# Mutating a nanobody against a DUF1330 protein

The target is the DUF1330 domain-containing protein of Schistocephalus solidus.

Target sequence: MHFDSVKSAEQWCQCAPGFKQHDWLDDVDIFVLPINLPINDNAIVEIHLLNLRDSQLFESEFLKPYGKAIEEAGGVPFVIASSHVIRIRGIYNCNFFILTQWPSFEVAKNWHLSGSKFHF

Starting nanobody, numbered sequentially rather than by an antibody scheme: DVQLVESGGGLVQAGGSLRLSCAASGFTLEDNTMYWGRQAPGKGREWVSGIYRGTGNTAYASSVKGRFTISRDNAKNTLYLQMNNLKPEDTALYYCVKLSLDYDEDDYRIIPEYYWGQGTQVTVSS

Co-folded model of the target and the binder:
Amino acid sequence: MHFDSVKSAEQWCQCAPGFKQHDWLDDVDIFVLPINLPINDNAIVEIHLLNLRDSQLFESEFLKPYGKAIEEAGGVPFVIASSHVIRIRGIYNCNFFILTQWPSFEVAKNWHLSGSKFHF
Amino acid sequence: DVQLVESGGGLVQAGGSLRLSCAASGFTLEDNTMYWGRQAPGKGREWVSGIYRGTGNTAYASSVKGRFTISRDNAKNTLYLQMNNLKPEDTALYYCVKLSLDYDEDDYRIIPEYYWGQGTQVTVSS
């Protein structure tokens, strides 16, 4: 689901009839991310939810080379700390989101089979 | 200043061919991932093809694979899209796109940014 602003997405989530009270639902975690992805008819989105022990070390030694490795492999990385993400609902604890867009499943598969030192 | 100028569009009969060009300035084309995108009337933008920084690996949307070929001429800083066996469904405004990754090390972020050209019209008649 895509909205033209984070505020519009937040308002929709809070007013949508499907989120309030349901007999089949105990709880749900809802996040709104300020992402700008191209529209594709066959895009594959890979999602990582991370709990980093040392986010400063991750940033200083991993983030930039990781992003470059993903791009060189044909992906488009989006990385954001949870402090910059609007939590609408839920208590799921993660401190980083990584969304990687791949043009096809085959390109994503080749990345995961590659032996890059920047895999998780 | 990033500038992308597309050319080579026009009217062509189904089964015909066209070669689109994108003259890039303000950056080195080889050092950046580049895409071709298109937008048909009344539809959203569609990714067509990409050529990835460094290695020059290429990828194609399923609707154009085997018919379209993306390439680049690093000496001329120009991106190309060779379109063969054109179909009426290929009618669209075609534009080149530069991917730029914005790394914000102070906020621990990677944010993709897209730079779009003005586009060149391709019209395929039946």

All structures and effects on binding here are computed predictions, not laboratory measurements.

## Round 1

Binder Ile110 touches target Leu63, Pro77 and Val79 and shares a backbone hydrogen bond with Val79. Binder Tyr114 grazes the target's Asn36 loop and Val76. Is the p.Ile110Leu + p.Tyr114Arg variant going to bind worse?

Yes, far worse in the prediction, and the starting design remains the current lead. No reliable pose emerges, so contacts cannot show which mutation is responsible.

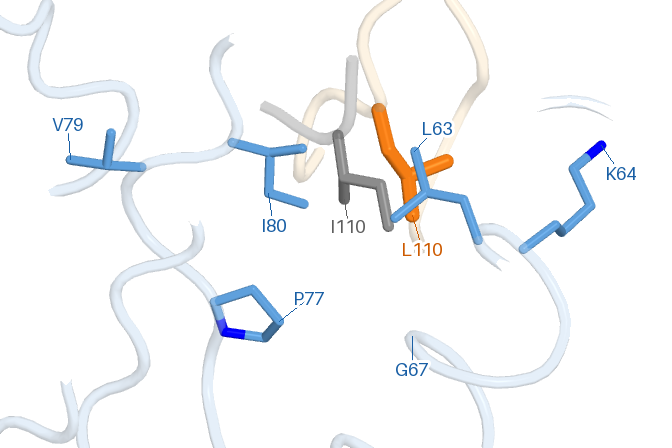
The p.Ile110Leu site, with the old side chain gray, the new one orange and target residues, including Leu63, Pro77 and Val79, blue. Dashes in these pictures mark polar contacts in a single prediction; the text goes by what most predictions agree on, which may be fewer bonds.

## Round 2

Asp107, in the binder's CDR3, rests against target His84. Does p.Asp107Pro disrupt association?

No, predicted association improves, and the mutation is kept. Proline only brushes target Glu59 and Leu63, but binder Tyr103 gains hydrogen bonds to target Glu71 and the Gly67 backbone. Proline may restrain the loop in a shape that suits this target helix.

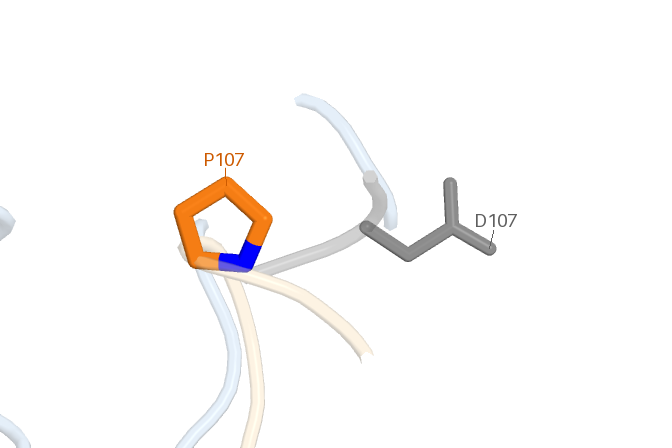
The p.Asp107Pro site, with the old binder laid onto the new pose and no target residue near enough to draw.

## Round 3

In CDR3, Arg109 touches target Ile80, and Tyr114 now touches target Ile39. With p.Arg109Asn + p.Tyr114Asp, would the complex be more or less stable?

Far less stable, by prediction, so the current lead stands. The variant has no dependable pose. A carboxylate beside the target's nonpolar Ile39 could be costly, though neither mutation is isolated here.

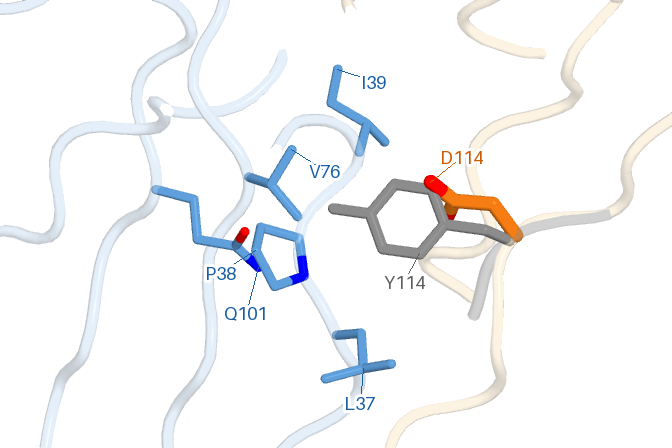
The p.Tyr114Asp site, laid onto the earlier pose, near target Ile39, Val76 and Gln101.

## Round 4

CDR2 Arg53 forms a salt bridge with target Glu71, and CDR3 Asp104 forms one with target Lys64. Will p.Arg53Tyr + p.Asp104Trp bind worse?

Yes, modelled binding is worse, and both are dropped. Tyr53 lies against target Glu71 and Glu72, Trp104 finds no steady partner, and binder Tyr103 loses its hydrogen bonds. Aromatic bulk seems a poor substitute for charge pairing along this helix.

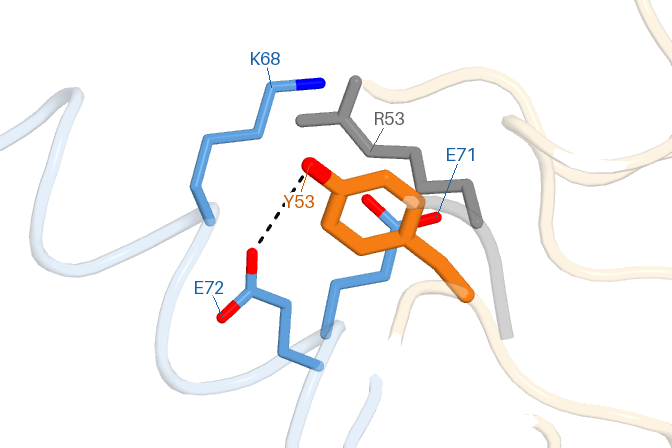
The p.Arg53Tyr site beside target Lys68, Glu71 and Glu72.

## Round 5

CDR2 Tyr52 touches target Gly74, while CDR3 Glu105 has no lasting target contact. Does p.Tyr52Phe + p.Glu105Gln disrupt association?

No, association is predicted to improve, and both join the current lead. Phe52 spreads across target Glu72, Ala73 and Gly74, while binder Gln105 stays out of contact. Shedding the hydroxyl may let the ring settle at the helix's end, but removing a charge at 105 could also contribute.

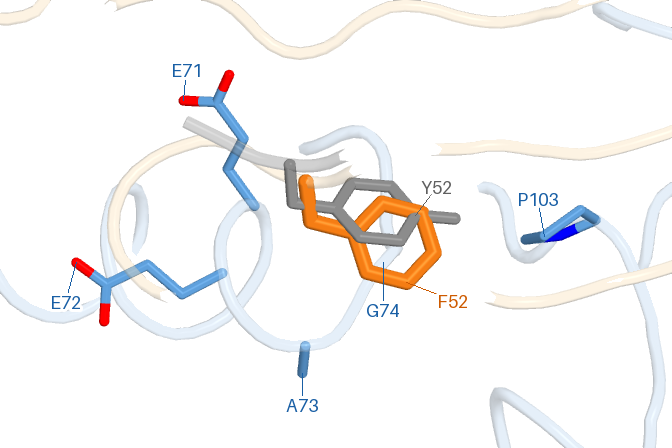
The p.Tyr52Phe site beside target Glu72, Ala73 and Gly74.

## Round 6

Binder Phe52 covers target Glu72 to Gly74. Binder Tyr114 now touches target Asn36 and Ile39 and hydrogen-bonds to Gln101. Would p.Phe52Val + p.Tyr114Arg make the complex more or less stable?

Much less stable in the model, with no trustworthy pose, so neither is kept. Two contacting rings vanish together. Every charged replacement at 114 so far accompanies a large loss, suggesting that its partly nonpolar surroundings disfavor charge.

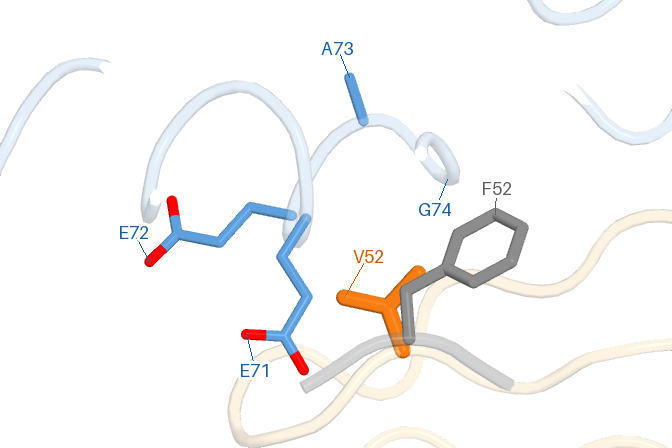
The p.Phe52Val site, laid onto the earlier pose, near target Glu71 to Gly74.

## Round 7

CDR3 Glu113 makes no steady contact with the target. Is p.Glu113Arg going to bind worse?

No, it is expected to bind about equally, and the current lead is unchanged. Arginine finds no steady partner either, which probably explains why reversing the charge matters little. Elsewhere, binder Pro107 and Tyr108 gain packing while Thr33 and Tyr103 lose hydrogen bonding.

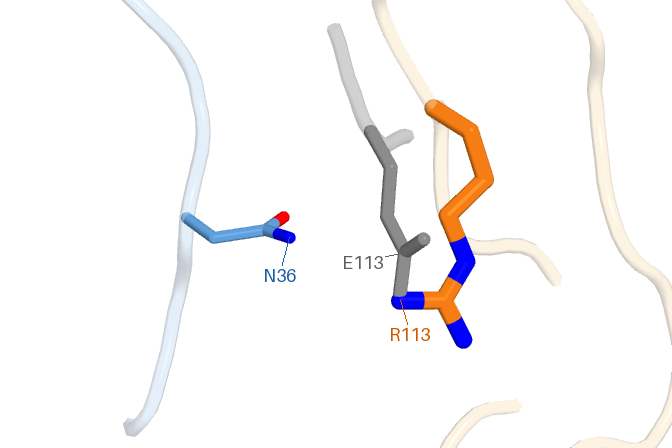
The p.Glu113Arg site near target Asn36.

## Round 8

CDR2 Ala59 grazes target Val107. In CDR3, Arg109 touches target Ile80, Glu113 has no steady partner, and Tyr114 meets target Asn36, Ile39 and Gln101. Does p.Ala59Leu + p.Arg109Asn + p.Glu113Arg + p.Tyr114Phe disrupt association?

No, computed association is promoted, and all four are carried forward. Asn109 stays against target Ile80 and adds hydrogen bonds to His84 and the Ala81 backbone. Phe114 trades the bond to target Gln101 for contact with Val76. Binder Leu59 and Arg113 only skim the surface, so 109 and 114 are the likelier contributors, although the credit cannot be divided. Asn109 being acceptable here points to Asp114 as the problem in round 3.

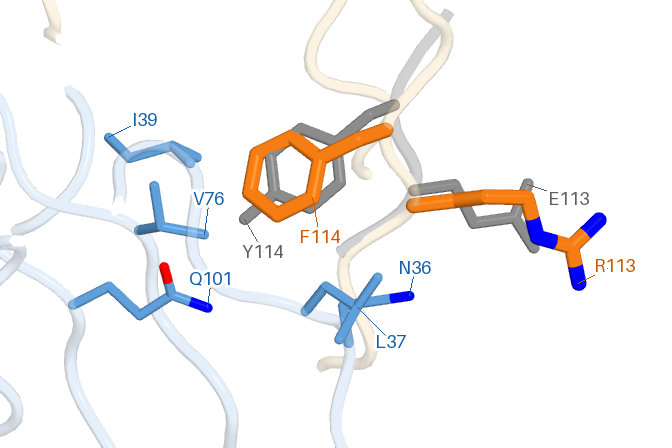
The p.Tyr114Phe + p.Glu113Arg sites near target Asn36, Ile39 and Val76.

## Round 9

In CDR3, Leu99 touches target Val76, and Pro112 lies along target Val76, Pro77 and Phe78. If p.Leu99Met + p.Pro112Asp went in, would the complex be more or less stable?

Far less stable, the prediction says, and the pair is discarded. With no reliable pose, the cause is uncertain. Aspartate plausibly loosens the loop while bringing charge to a hydrophobic strand.

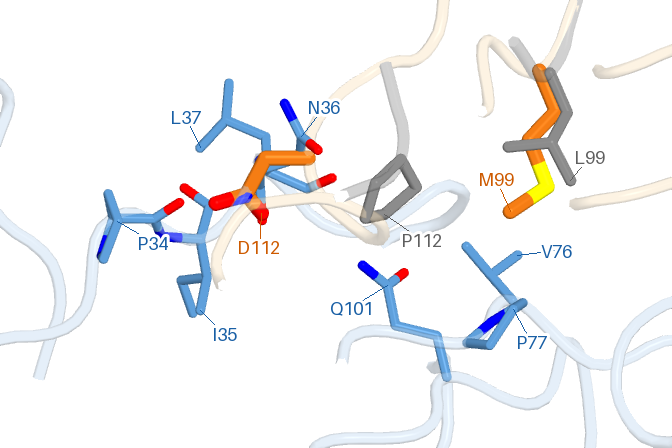
The p.Pro112Asp + p.Leu99Met sites, laid onto the earlier pose, near target Asn36, Val76 and Pro77.

## Round 10

Binder Phe52 now touches target Glu71 and Glu72, while binder Ile110 sits among target Leu63, Pro77 and Val79. Will p.Phe52Leu + p.Ile110Val bind worse?

Yes, predicted binding is far worse, so the current lead holds. Leu52 retains only target Glu72. Val110 keeps the backbone bond to target Val79 but loses the packing around it. Both mutations preserve hydrophobicity, so side-chain size and shape probably matter at one or both sites.

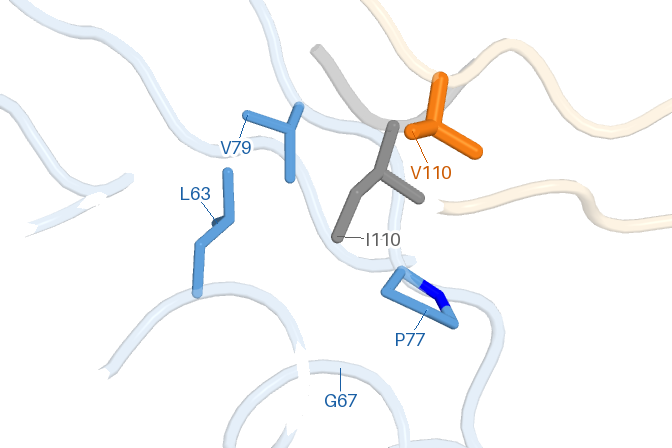
The p.Ile110Val site beside target Leu63, Pro77 and Val79.

## Round 11

Binder Phe52 meets target Glu71 and Glu72. In CDR3, Tyr108, Ile110 and Ile111 touch the target's Glu59, Val79 patch and Phe78, respectively. Does p.Phe52Tyr + p.Tyr108Leu + p.Ile110Leu + p.Ile111Trp disrupt association?

Yes, modelled association is severely disrupted, and none is kept. The pose shifts: Tyr52 bonds to target Gln101, Leu108 adds target Phe96, Leu110 loses the backbone bond, and Trp111 leaves target Phe78 for Val79 and Ile80. Tryptophan's bulk may upset the strand pairing, but any of the four could contribute.

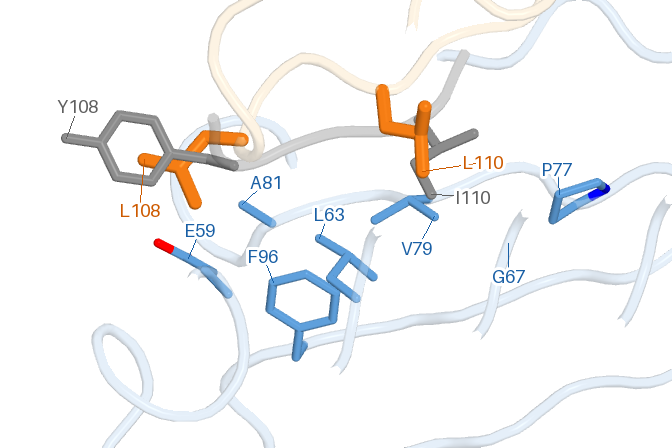
The p.Tyr108Leu + p.Ile110Leu sites near target Glu59, Leu63, Val79 and Phe96.

## Round 12

CDR1 Asn32 and CDR3 Ser100 lack steady target contacts. Binder Leu59 skims target Ala73, Gly74 and Val107, and binder Asn109 bonds to target Ala81 and His84. Would p.Asn32Ser + p.Leu59Ala + p.Ser100Thr + p.Asn109Gly leave the complex more or less stable?

Less stable as computed, so the current lead stays. Ser32 and Thr100 remain out of contact, and Ala59 grazes target Val107. Gly109 loses asparagine's hydrogen bonds, the likeliest cost, even though binder Tyr108 gains a backbone bond to target Ala81.

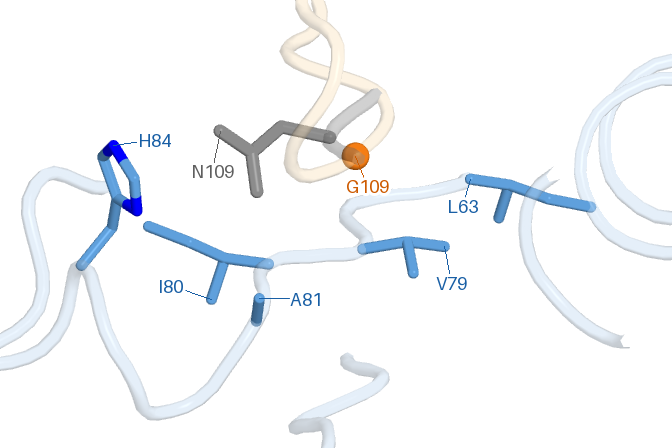
The p.Asn109Gly site near target Ile80, Ala81 and His84.

## Round 13

Binder Phe52 and Arg53 engage target Glu71, while binder Ile111 and Pro112 cover target Val76 to Phe78. Is p.Phe52His + p.Arg53Tyr + p.Ile111Met + p.Pro112Arg going to bind worse?

Yes, far worse by prediction, and the set is rejected. There is no dependable pose to inspect. The mutations remove a salt bridge and, as in round 9, put charge beside the hydrophobic strand, either of which might hurt.

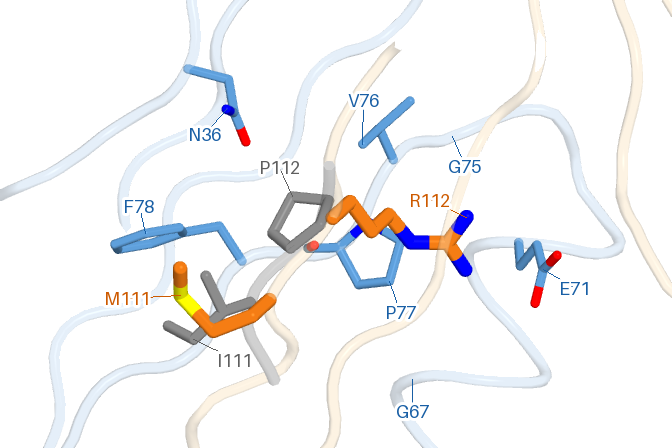
The p.Pro112Arg + p.Ile111Met sites, laid onto the earlier pose, near target Val76, Pro77 and Phe78.

## Round 14

Binder Arg53 pairs with target Glu71, and binder Tyr103 lies along the same helix, bonding to its Gly67 and Glu71. Binder Pro107 brushes target Glu59 and Leu63, and binder Ile110 fills the target's Val79 patch. Does p.Arg53Asn + p.Tyr103Gln + p.Pro107Gln + p.Ile110Leu disrupt association?

Yes, predicted association suffers greatly, and the current lead remains. Asn53 hydrogen-bonds to target Glu71 without a salt bridge, Gln103 scarcely reaches the helix, and Gln107 touches target His84. Leu110 preserves isoleucine's contacts, so the weakened hold on the helix is the more likely cause.

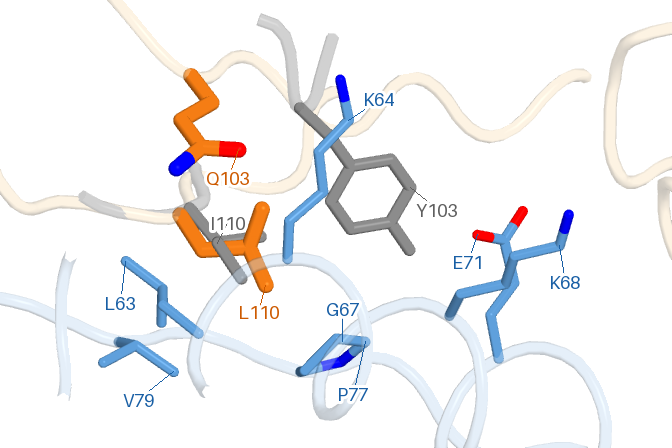
The p.Ile110Leu + p.Tyr103Gln sites near target Leu63, Lys64, Glu71 and Val79.

## Round 15

Binder Phe114 rests on target Asn36, Ile39 and Val76. With p.Phe114Glu, would the complex be more or less stable?

Far less stable in the model, so phenylalanine stays. Glutamate merely grazes target Leu37 and Pro38. The pose shifts, and binder Thr33 and Arg45 lose bonds to target Glu71 and Asp41, respectively. This single mutation supports the inference from rounds 1, 3 and 6 that the site prefers an uncharged ring.

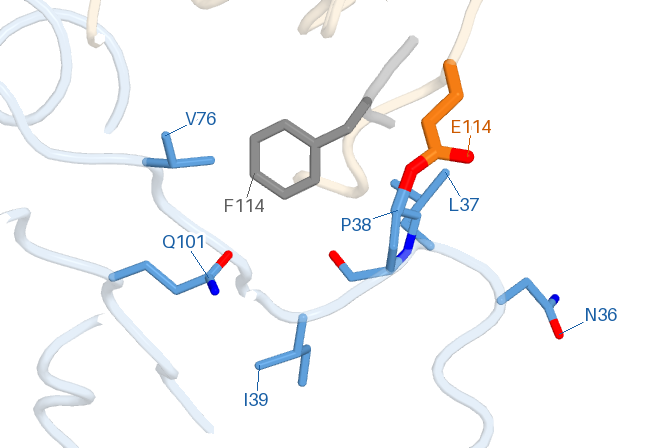
The p.Phe114Glu site near target Asn36, Ile39 and Val76.

## Round 16

CDR1 Asn32 has no lasting target contact. Will p.Asn32Ser bind worse?

No, predicted binding is about equal, and the current lead is retained. Serine also stays out of contact, suggesting that the loss in round 12 comes from its companions.

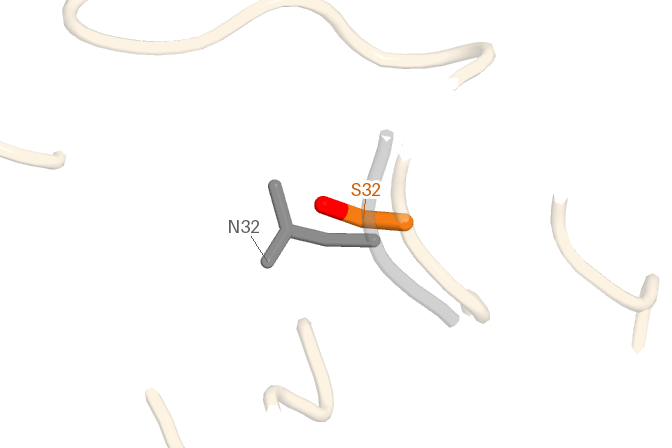
The p.Asn32Ser site, with no target residue near enough to draw.

## What the predictions favor

The best design is the one from round 8, carrying p.Tyr52Phe + p.Ala59Leu + p.Glu105Gln + p.Asp107Pro + p.Arg109Asn + p.Glu113Arg + p.Tyr114Phe. It is predicted to bind far better than the start, with moderate confidence in its interface.

Final sequence: DVQLVESGGGLVQAGGSLRLSCAASGFTLEDNTMYWGRQAPGKGREWVSGIFRGTGNTLYASSVKGRFTISRDNAKNTLYLQMNNLKPEDTALYYCVKLSLDYDQDPYNIIPRFYWGQGTQVTVSS

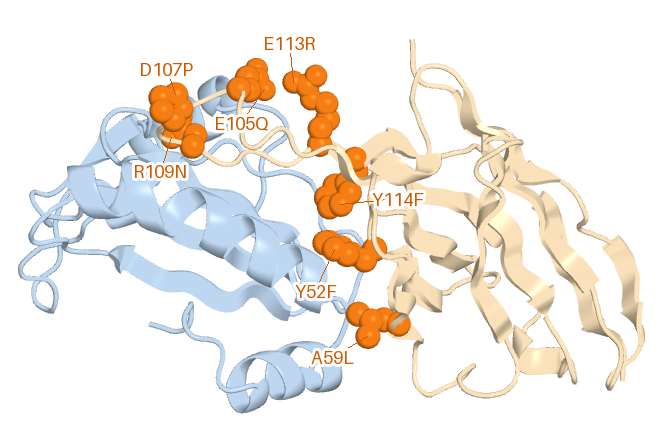
The final complex, with the target pale blue, the binder pale orange and side chains that differ from the start as orange spheres.

Along the target's Val76 to Val79 strand, the predictions favor closely fitting nonpolar side chains: binder Leu99, Ile110, Ile111 and Pro112, with a backbone hydrogen bond from 110. On either side, they favor an aromatic ring at binder 114 and a short hydrogen-bonding residue, asparagine, at 109.

The target's helix appears to want complementary charges and rings. Binder Arg53 and Asp104 pair with target Glu71 and Lys64, while binder Thr33, Phe52 and Tyr103 gather around that glutamate, perhaps helped by a loop stiffened at Pro107.

Binder positions 32 and 113 tolerate the mutations tried. The clearest thing to avoid is charge at 114. Combined mutations also argue against charge at 112, smaller side chains at 52 and 110, and giving up the polar bonds made by 53, 103, 104 and 109.